Mutating a minibinder against a Gemmatimonadota response regulatory domain

Target, a response regulatory domain-containing protein from a Gemmatimonadota bacterium: MANLLMIDDNPQTQKYLERIIRLRTKHVLDFAGDGAEGIEKMVAQRPDFIFLDLFLPGTDGFEFFAILRDHPATHNIPIAIHTAVPLDDVTQIRLRRIAYDALVEFPIEASELTRIIDNALKRNTSQTRKWVPPSV

Starting binder, 80 residues: DEEEEREERREALTMLLEFLKEEQKEFRKEYKKLKKAKKEDGDGDDEEIDKALRRISRILEFIKRLIKLVIKMLLDMMLQ

Backbone model:
């Protein structure tokens, strides 16, 4: 059982993920509609895994990802980037330059989604990523 | 006592973050309005609009830095 946080403002995507997690796993899933709410939820209860939408209202998703990776409290939390639409070439190039833990393209088979989550959680308990403070 | 102070700090920082996000939204709206007005009025009054746009841009940059700082302060609380 793990605490999952989805940062995405789309209610249809939220419902889709909620259904899979409820029916196929013992994990607990919470939602945040933007980056500020995401931070509130993380401070209240540290998530074991994050689904991050790059296209959040009022927030650059790539900047938000960088903030989480640059902070010792959150740099080890597995982050899956998720999308329900095709990504343009510029976005794909930017994605290659960040160390996300998975790319999830909806619609996705439930068994593949659960496998992605469980693999990321397994790797995190092995603590394969070391935190390095930002350069001065 | 320490738990109560920690909760009060978390609530204060959360309220500050929400306030900054709302201010950012309002200044972005104002920026867009002025950009539209400049495009429609291609003459004479552009210097005053340009001055206002530069001022709002500086305000937005300051708000962005404050938001990052408040987020860092909130995330620091997770380290305990």
């Amino acid at each position: 059982m793990a605490n999952l946080l989805m940062i995405d403002d789309n209610p249809q995507t939220q419902k889709y993920l909620e259904r899979i997690i409820r029916l196929r796993t013992k994990h607990v899933l919470d939602f945040a509609g933007d980056g500020a709410e995401g931070i509130e939820k993380m401070v209240a209860q540290r998530p074991d895994f994050i689904f991050l939408d790059l296209f959040l209202p009022g927030t650059d998703g790539f900047e938000f990802f960088a903030i989480l990776r640059d902070h010792p409290a959150t740099h080890n939390i597995p982050i899956a980037i998720h999308t329900a639409v095709p990504l343009d070439d510029v976005t794909q190039i930017r994605l290659r330059r960040i160390a996300y833990d998975a790319l999830v393209e909806f619609p996705i088979e439930a068994s593949e989604l659960t496998r992605i989550i469980d693999n990321a959680l397994k790797r995190n308990t092995s603590q394969t990523r070391k935190w390095v403070p930002p350069s001065v | 006592d320490e738990e109560e102070e920690r909760e009060e700090r978390r609530e204060a920082l959360t309220m500050l973050l929400e306030f900054l996000k709302e201010e950012q939204k309002e200044f972005r709206k104002e920026y867009k309005k002025l950009k539209k007005a400049k495009k429609e009025d291609g003459d004479g009054d552009d210097e005053e609009i340009d001055k206002a746009l530069r001022r709002i841009s500086r305000i937005l940059e300051f708000i962005k830095r404050l938001i990052k700082l408040v987020i860092k302060m909130l995330l620091d609380m997770m380290l305990q």

The site on the target comprised helical residues A36, I39, E40, M42, V43, E63, I67 and L68, with loop residues D34, R46, P57 to T59 and H71 to T74. It thus offered nonpolar surface, acidic side chains and loop backbone to the binder's two helices. All structures and outcomes here were computed, and none was measured. Each round tested one binder mutation against the parent, the best design up to that point.

Round 1. Swapping in L74W left the binder with far weaker predicted binding. In the parent, L74 of helix 2 lay against target I39 and V43, but the variant could not be placed on the target with confidence. The bulky indole was probably too large for the space that leucine filled. The parent was kept.

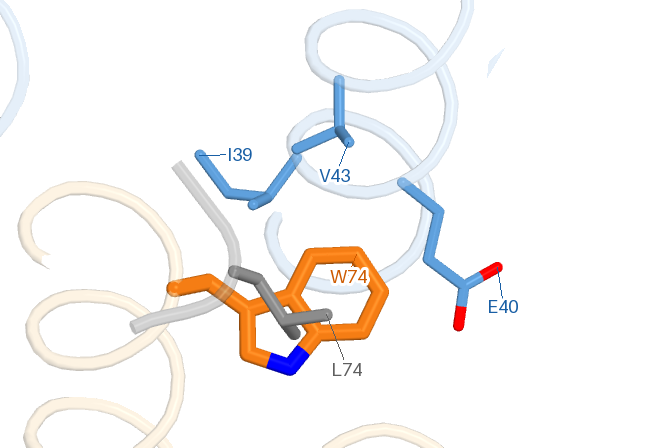
L74W is shown with target I39, E40 and V43, with the old side chain gray, the new one orange and target residues blue. These views use one predicted model apiece and draw its polar contacts as dashes; some don't hold up in repeat predictions, and the text doesn't count them.

Round 2. E8R did not appreciably move predicted binding. Neither side chain at this helix 1 position made a lasting contact with the target, which likely explained why reversing the charge mattered so little. The mutation was not retained.

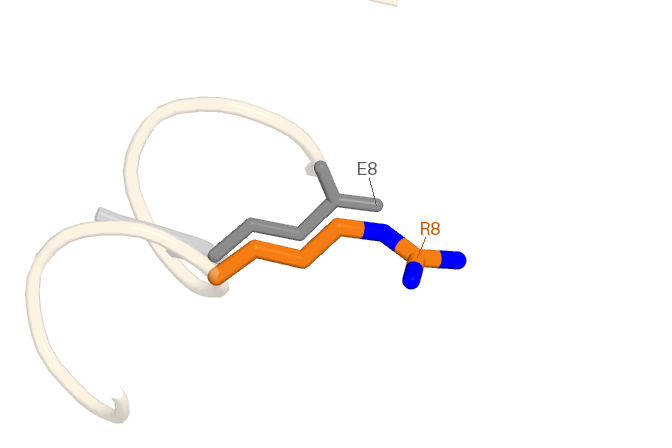
E8R is shown, with no target residue near enough to draw.

Round 3. Predicted affinity following K38R turned out essentially unchanged. The exchange preserved a positive charge on helix 1, and neither lysine nor arginine engaged the target consistently. The parent stood.

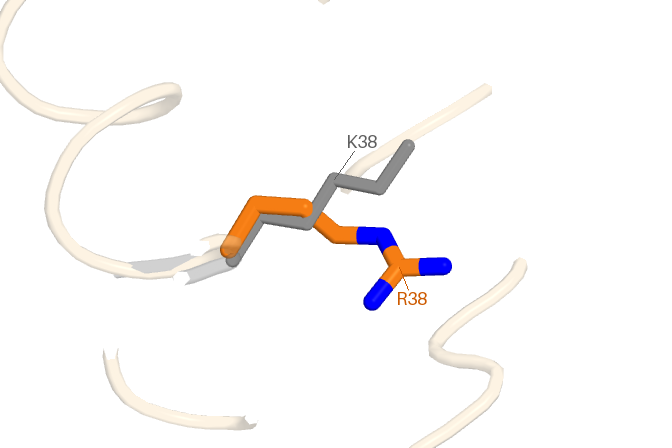
K38R is shown without target residues, none being within range.

Round 4. L75R was a large regression from the parent in predicted binding. L75 of helix 2 had rested on target I39 and H71, whereas the arginine variant yielded no reliable bound structure. A long, charged side chain presumably suited this largely nonpolar spot poorly. The mutation was discarded.

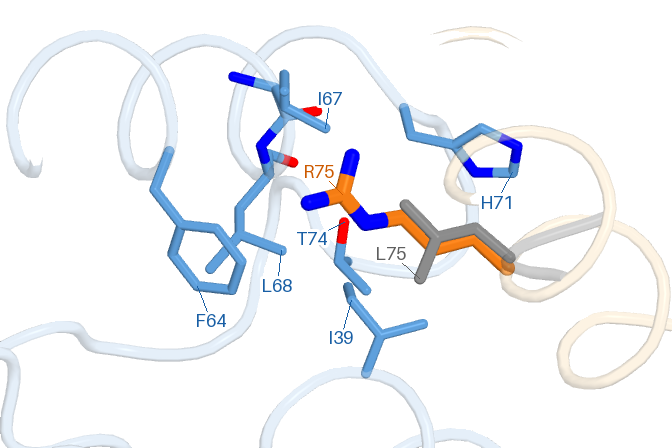
L75R is laid onto the parent's pose, with target I39, F64, I67, L68, H71 and T74.

Round 5. Next to the parent, the R10K variant was predicted to bind about equally well. On helix 1, lysine leaned on target V43 as arginine had. Both have a hydrocarbon stem that can cover a valine, so the guanidinium group appeared dispensable. R10 stayed.

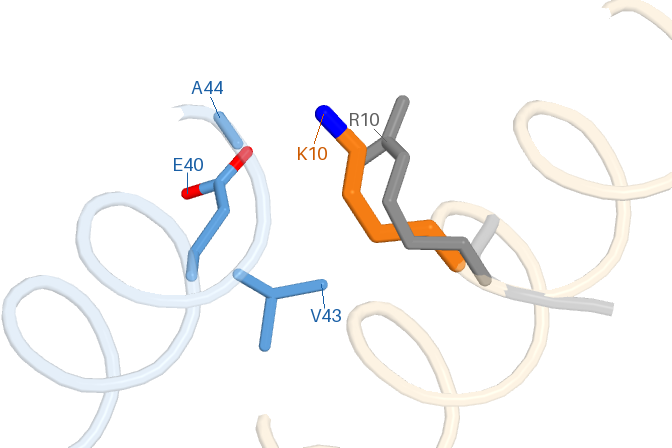
R10K is shown with target E40, V43 and A44.

Round 6. The outcome of K64G was no real change in modelled binding. K64 of helix 2 had formed a salt bridge with target E63, which glycine could not replace. Binder K68 also paired with E63 in the parent, perhaps making the lost bridge redundant. The glycine was not adopted.

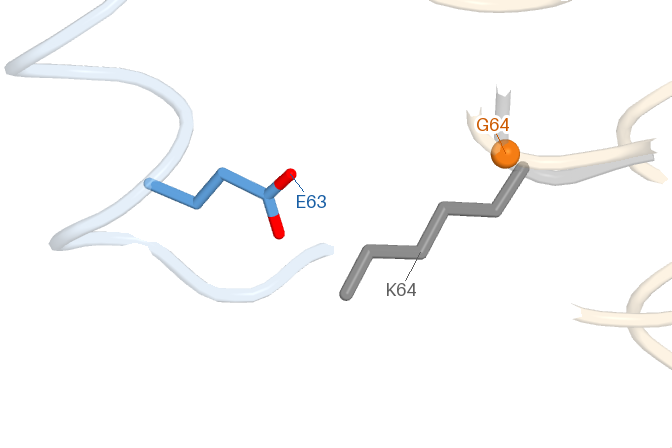
K64G is shown with target E63.

Round 7. Swapping in L75A made the binder much weaker in the prediction. As with arginine, no dependable pose emerged in place of the one in which leucine met target I39 and H71. Alanine adds neither charge nor bulk, so the two results together suggested that leucine's nonpolar packing was itself needed. L75 remained.

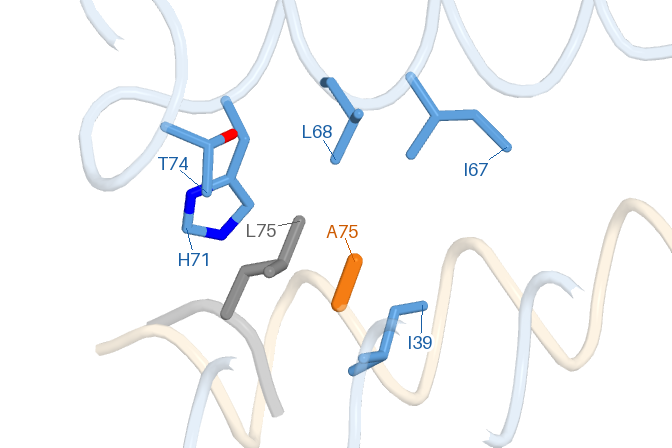
L75A is shown with target I39, I67, L68, H71 and T74.

Round 8. E47P left predicted binding about where it was. This helix 2 position had no persistent target contact with either residue. Proline often disrupts helices, but the position lay near the start of this one, where proline is more easily accommodated. The parent was kept.

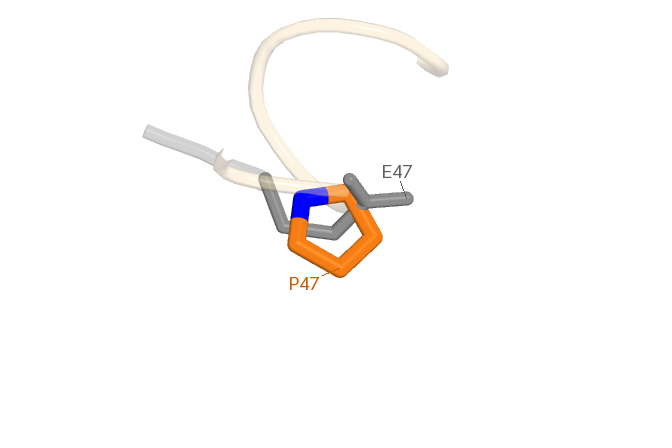
E47P is shown, with no target residue close enough to include.

Round 9. Computed affinity following K21S turned out higher. K21 of helix 1 had hydrogen bonded to the backbone of target G58, while serine merely grazed target A36. Nearby, binder K25 gained a salt bridge with target D34 and packing against P57, although binder E22 also came close to the like-charged D34. Removing the long lysine may have let the helix settle differently against the target's loops. This variant became the parent.

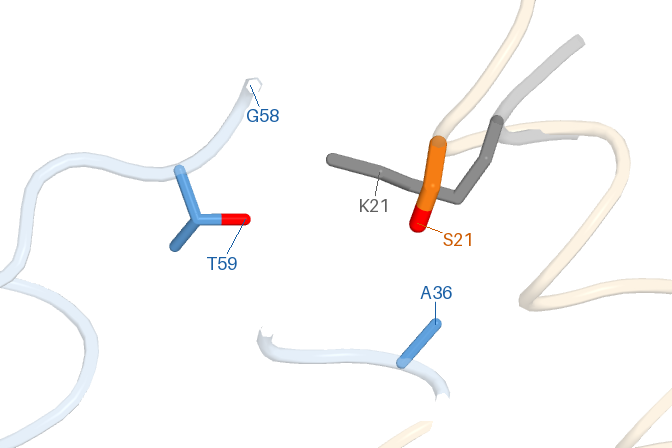
K21S is shown with target A36, G58 and T59.

Round 10. L79Q was a regression from the new parent in modelled binding. Near the end of helix 2, L79 had covered target H71, P72 and A73. Glutamine still reached P72 and A73 but lost H71, and its polar amide was probably a poorer match for this surface. Leucine was retained.

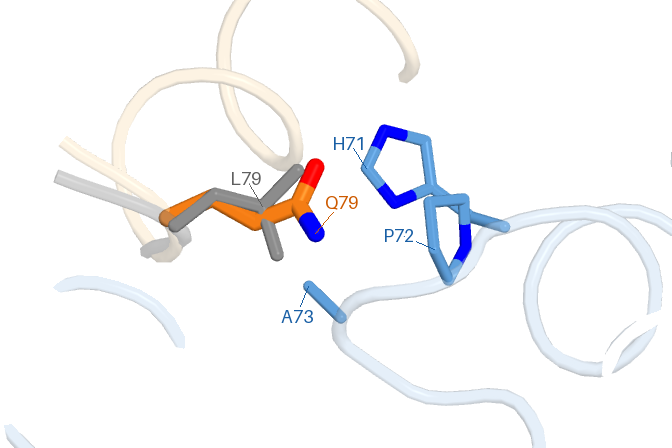
L79Q is shown with target H71, P72 and A73.

Round 11. Next to the parent, the L74E variant was predicted to bind worse. Glutamate touched target I39 as leucine had, but placed a charge against a nonpolar side chain. On the other helix, binder K25 lost its hold on target D34 and P57, and binder E22 moved away from D34. Taken with L74W, this suggested that the position needed a hydrophobic residue of moderate size. The mutation was dropped.

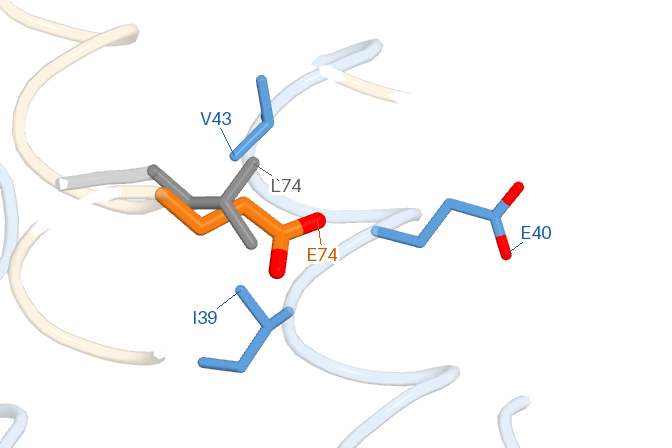
L74E is shown with target I39, E40 and V43.

Round 12. The outcome of T14N was little change in predicted binding. Both small polar residues sat against target E40 from helix 1. Packing of binder K25 on target P57 and of binder K68 on target I67 disappeared, as did the close approach of binder E22 to target D34. These shifts either offset one another or mattered little, and T14 stayed.

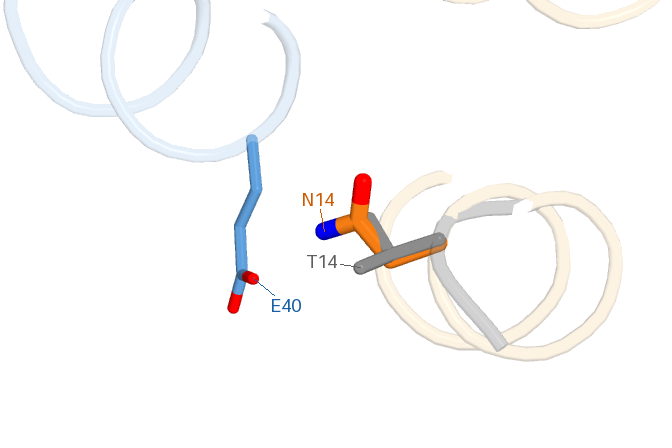
T14N is shown with target E40.

Round 13. Swapping in R28Q gave a binder expected to hold the target more strongly. R28 of helix 1 had hydrogen bonded to the backbone of target G58. Glutamine preserved that bond and also packed against G58, while binder K25 added packing on target D34. Glycine leaves its backbone accessible, and the shorter, neutral side chain may have fitted there more closely. R28Q joined K21S in the parent.

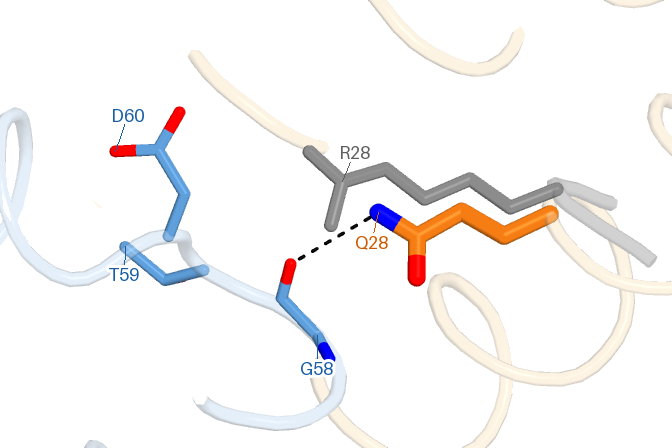
R28Q is shown with target G58, T59 and D60.

Round 14. E18K improved predicted binding. E18 of helix 1 had sat close to target E40, bringing negative charges together, whereas lysine formed a salt bridge with it. Turning repulsion into attraction was the likely source of the gain. Charge reversal had done little at binder position 8, which lacked such a partner. E18K was carried forward.

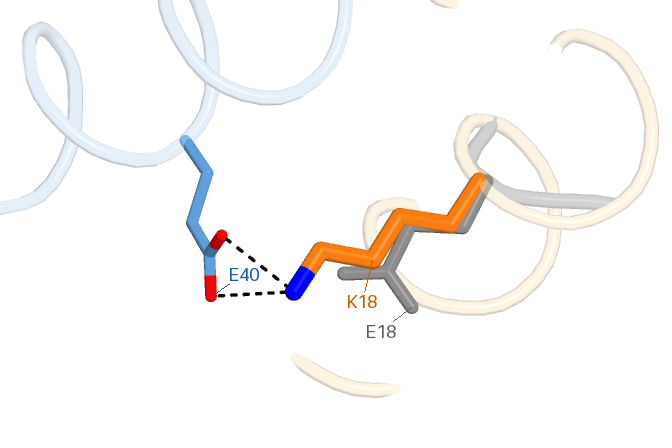
E18K is shown with target E40.

Round 15. Predicted affinity following K25Y turned out lower. K25 of helix 1 had packed against target D34 and P57 and paired its charge with D34, but tyrosine found no stable contact. Binder Q24 also lost its packing on target G58 and its hydrogen bond to the T59 backbone. A salt bridge from binder K64 to target E63, and the separation of binder E22 from target D34, evidently did not compensate. The lysine seemed to help secure this stretch of helix, and it was kept.

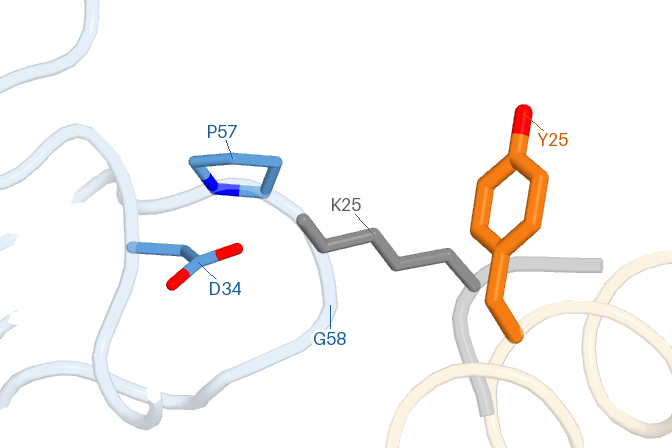
K25Y is shown with target D34, P57 and G58.

Round 16. R10I represented no appreciable change from the parent in computed binding. Isoleucine rested on target V43, just as arginine and lysine had. The contact therefore seemed to call for some hydrocarbon surface but no particular charge. The parent stood.

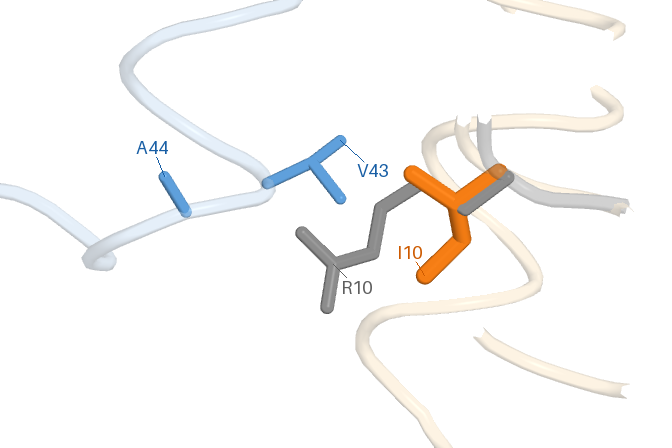
R10I is shown with target V43 and A44.

Round 17. Next to the parent, the I67Q variant bound worse in the prediction. Binder I67, on helix 2, had only brushed target T59. Glutamine made a hydrogen bond to the target's G58 backbone, and binder K64 gained a salt bridge with target D60. However, binder Q24 lost its bond to the T59 backbone, and binder Q28 its packing on G58. The new amide may have disturbed a loop that helix 1 already engaged well. The mutation was not retained.

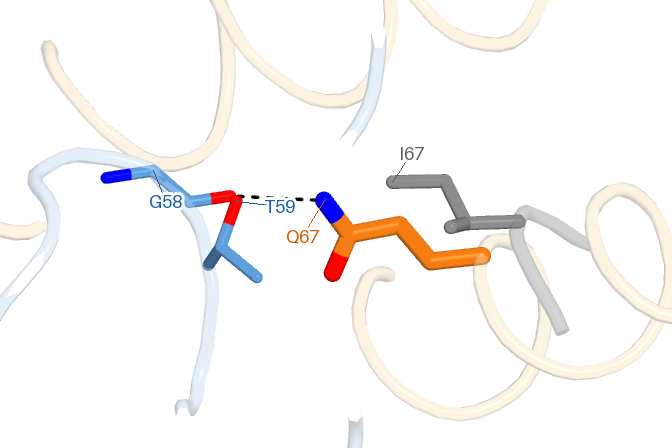
I67Q is shown with target G58 and T59.

The best design was the parent established in round 14, carrying E18K, K21S and R28Q. It was predicted to bind far better than the starting design, with a confidently modelled interface.

Final binder: DEEEEREERREALTMLLKFLSEEQKEFQKEYKKLKKAKKEDGDGDDEEIDKALRRISRILEFIKRLIKLVIKMLLDMMLQ

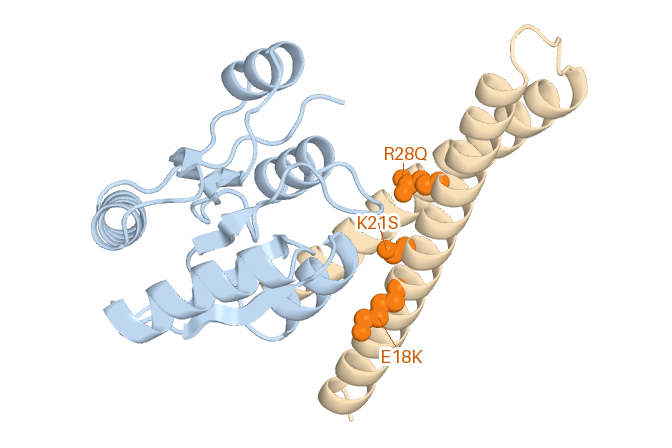
The final complex is shown with the target pale blue, the binder pale orange and the side chains that differ from the start as orange spheres.

For this target, the predictions favored a nonpolar core supplied by helix 2. Leucine was preferred at binder positions 74, 75 and 79, covering target I39 and the loop from H71 to T74. Binder L17, I71 and M78 extended the packing across target A36, I39, M42, V43 and I67, although they were never varied. Around this core, the predictions favored lysines at binder positions 18 and 25, opposite target E40 and D34, a small serine at 21, and glutamine at 28 against the G58 backbone. Binder positions 8, 10, 14, 38, 47 and 64 tolerated the substitutions tried.

The models argued against charge or excess bulk at binder position 74, charge or truncation at 75, an amide at 79, tyrosine at 25, and an acid facing target E40. They also favored isoleucine over glutamine at binder position 67, where a new hydrogen bond came at the expense of existing contacts with the target's G58 and T59.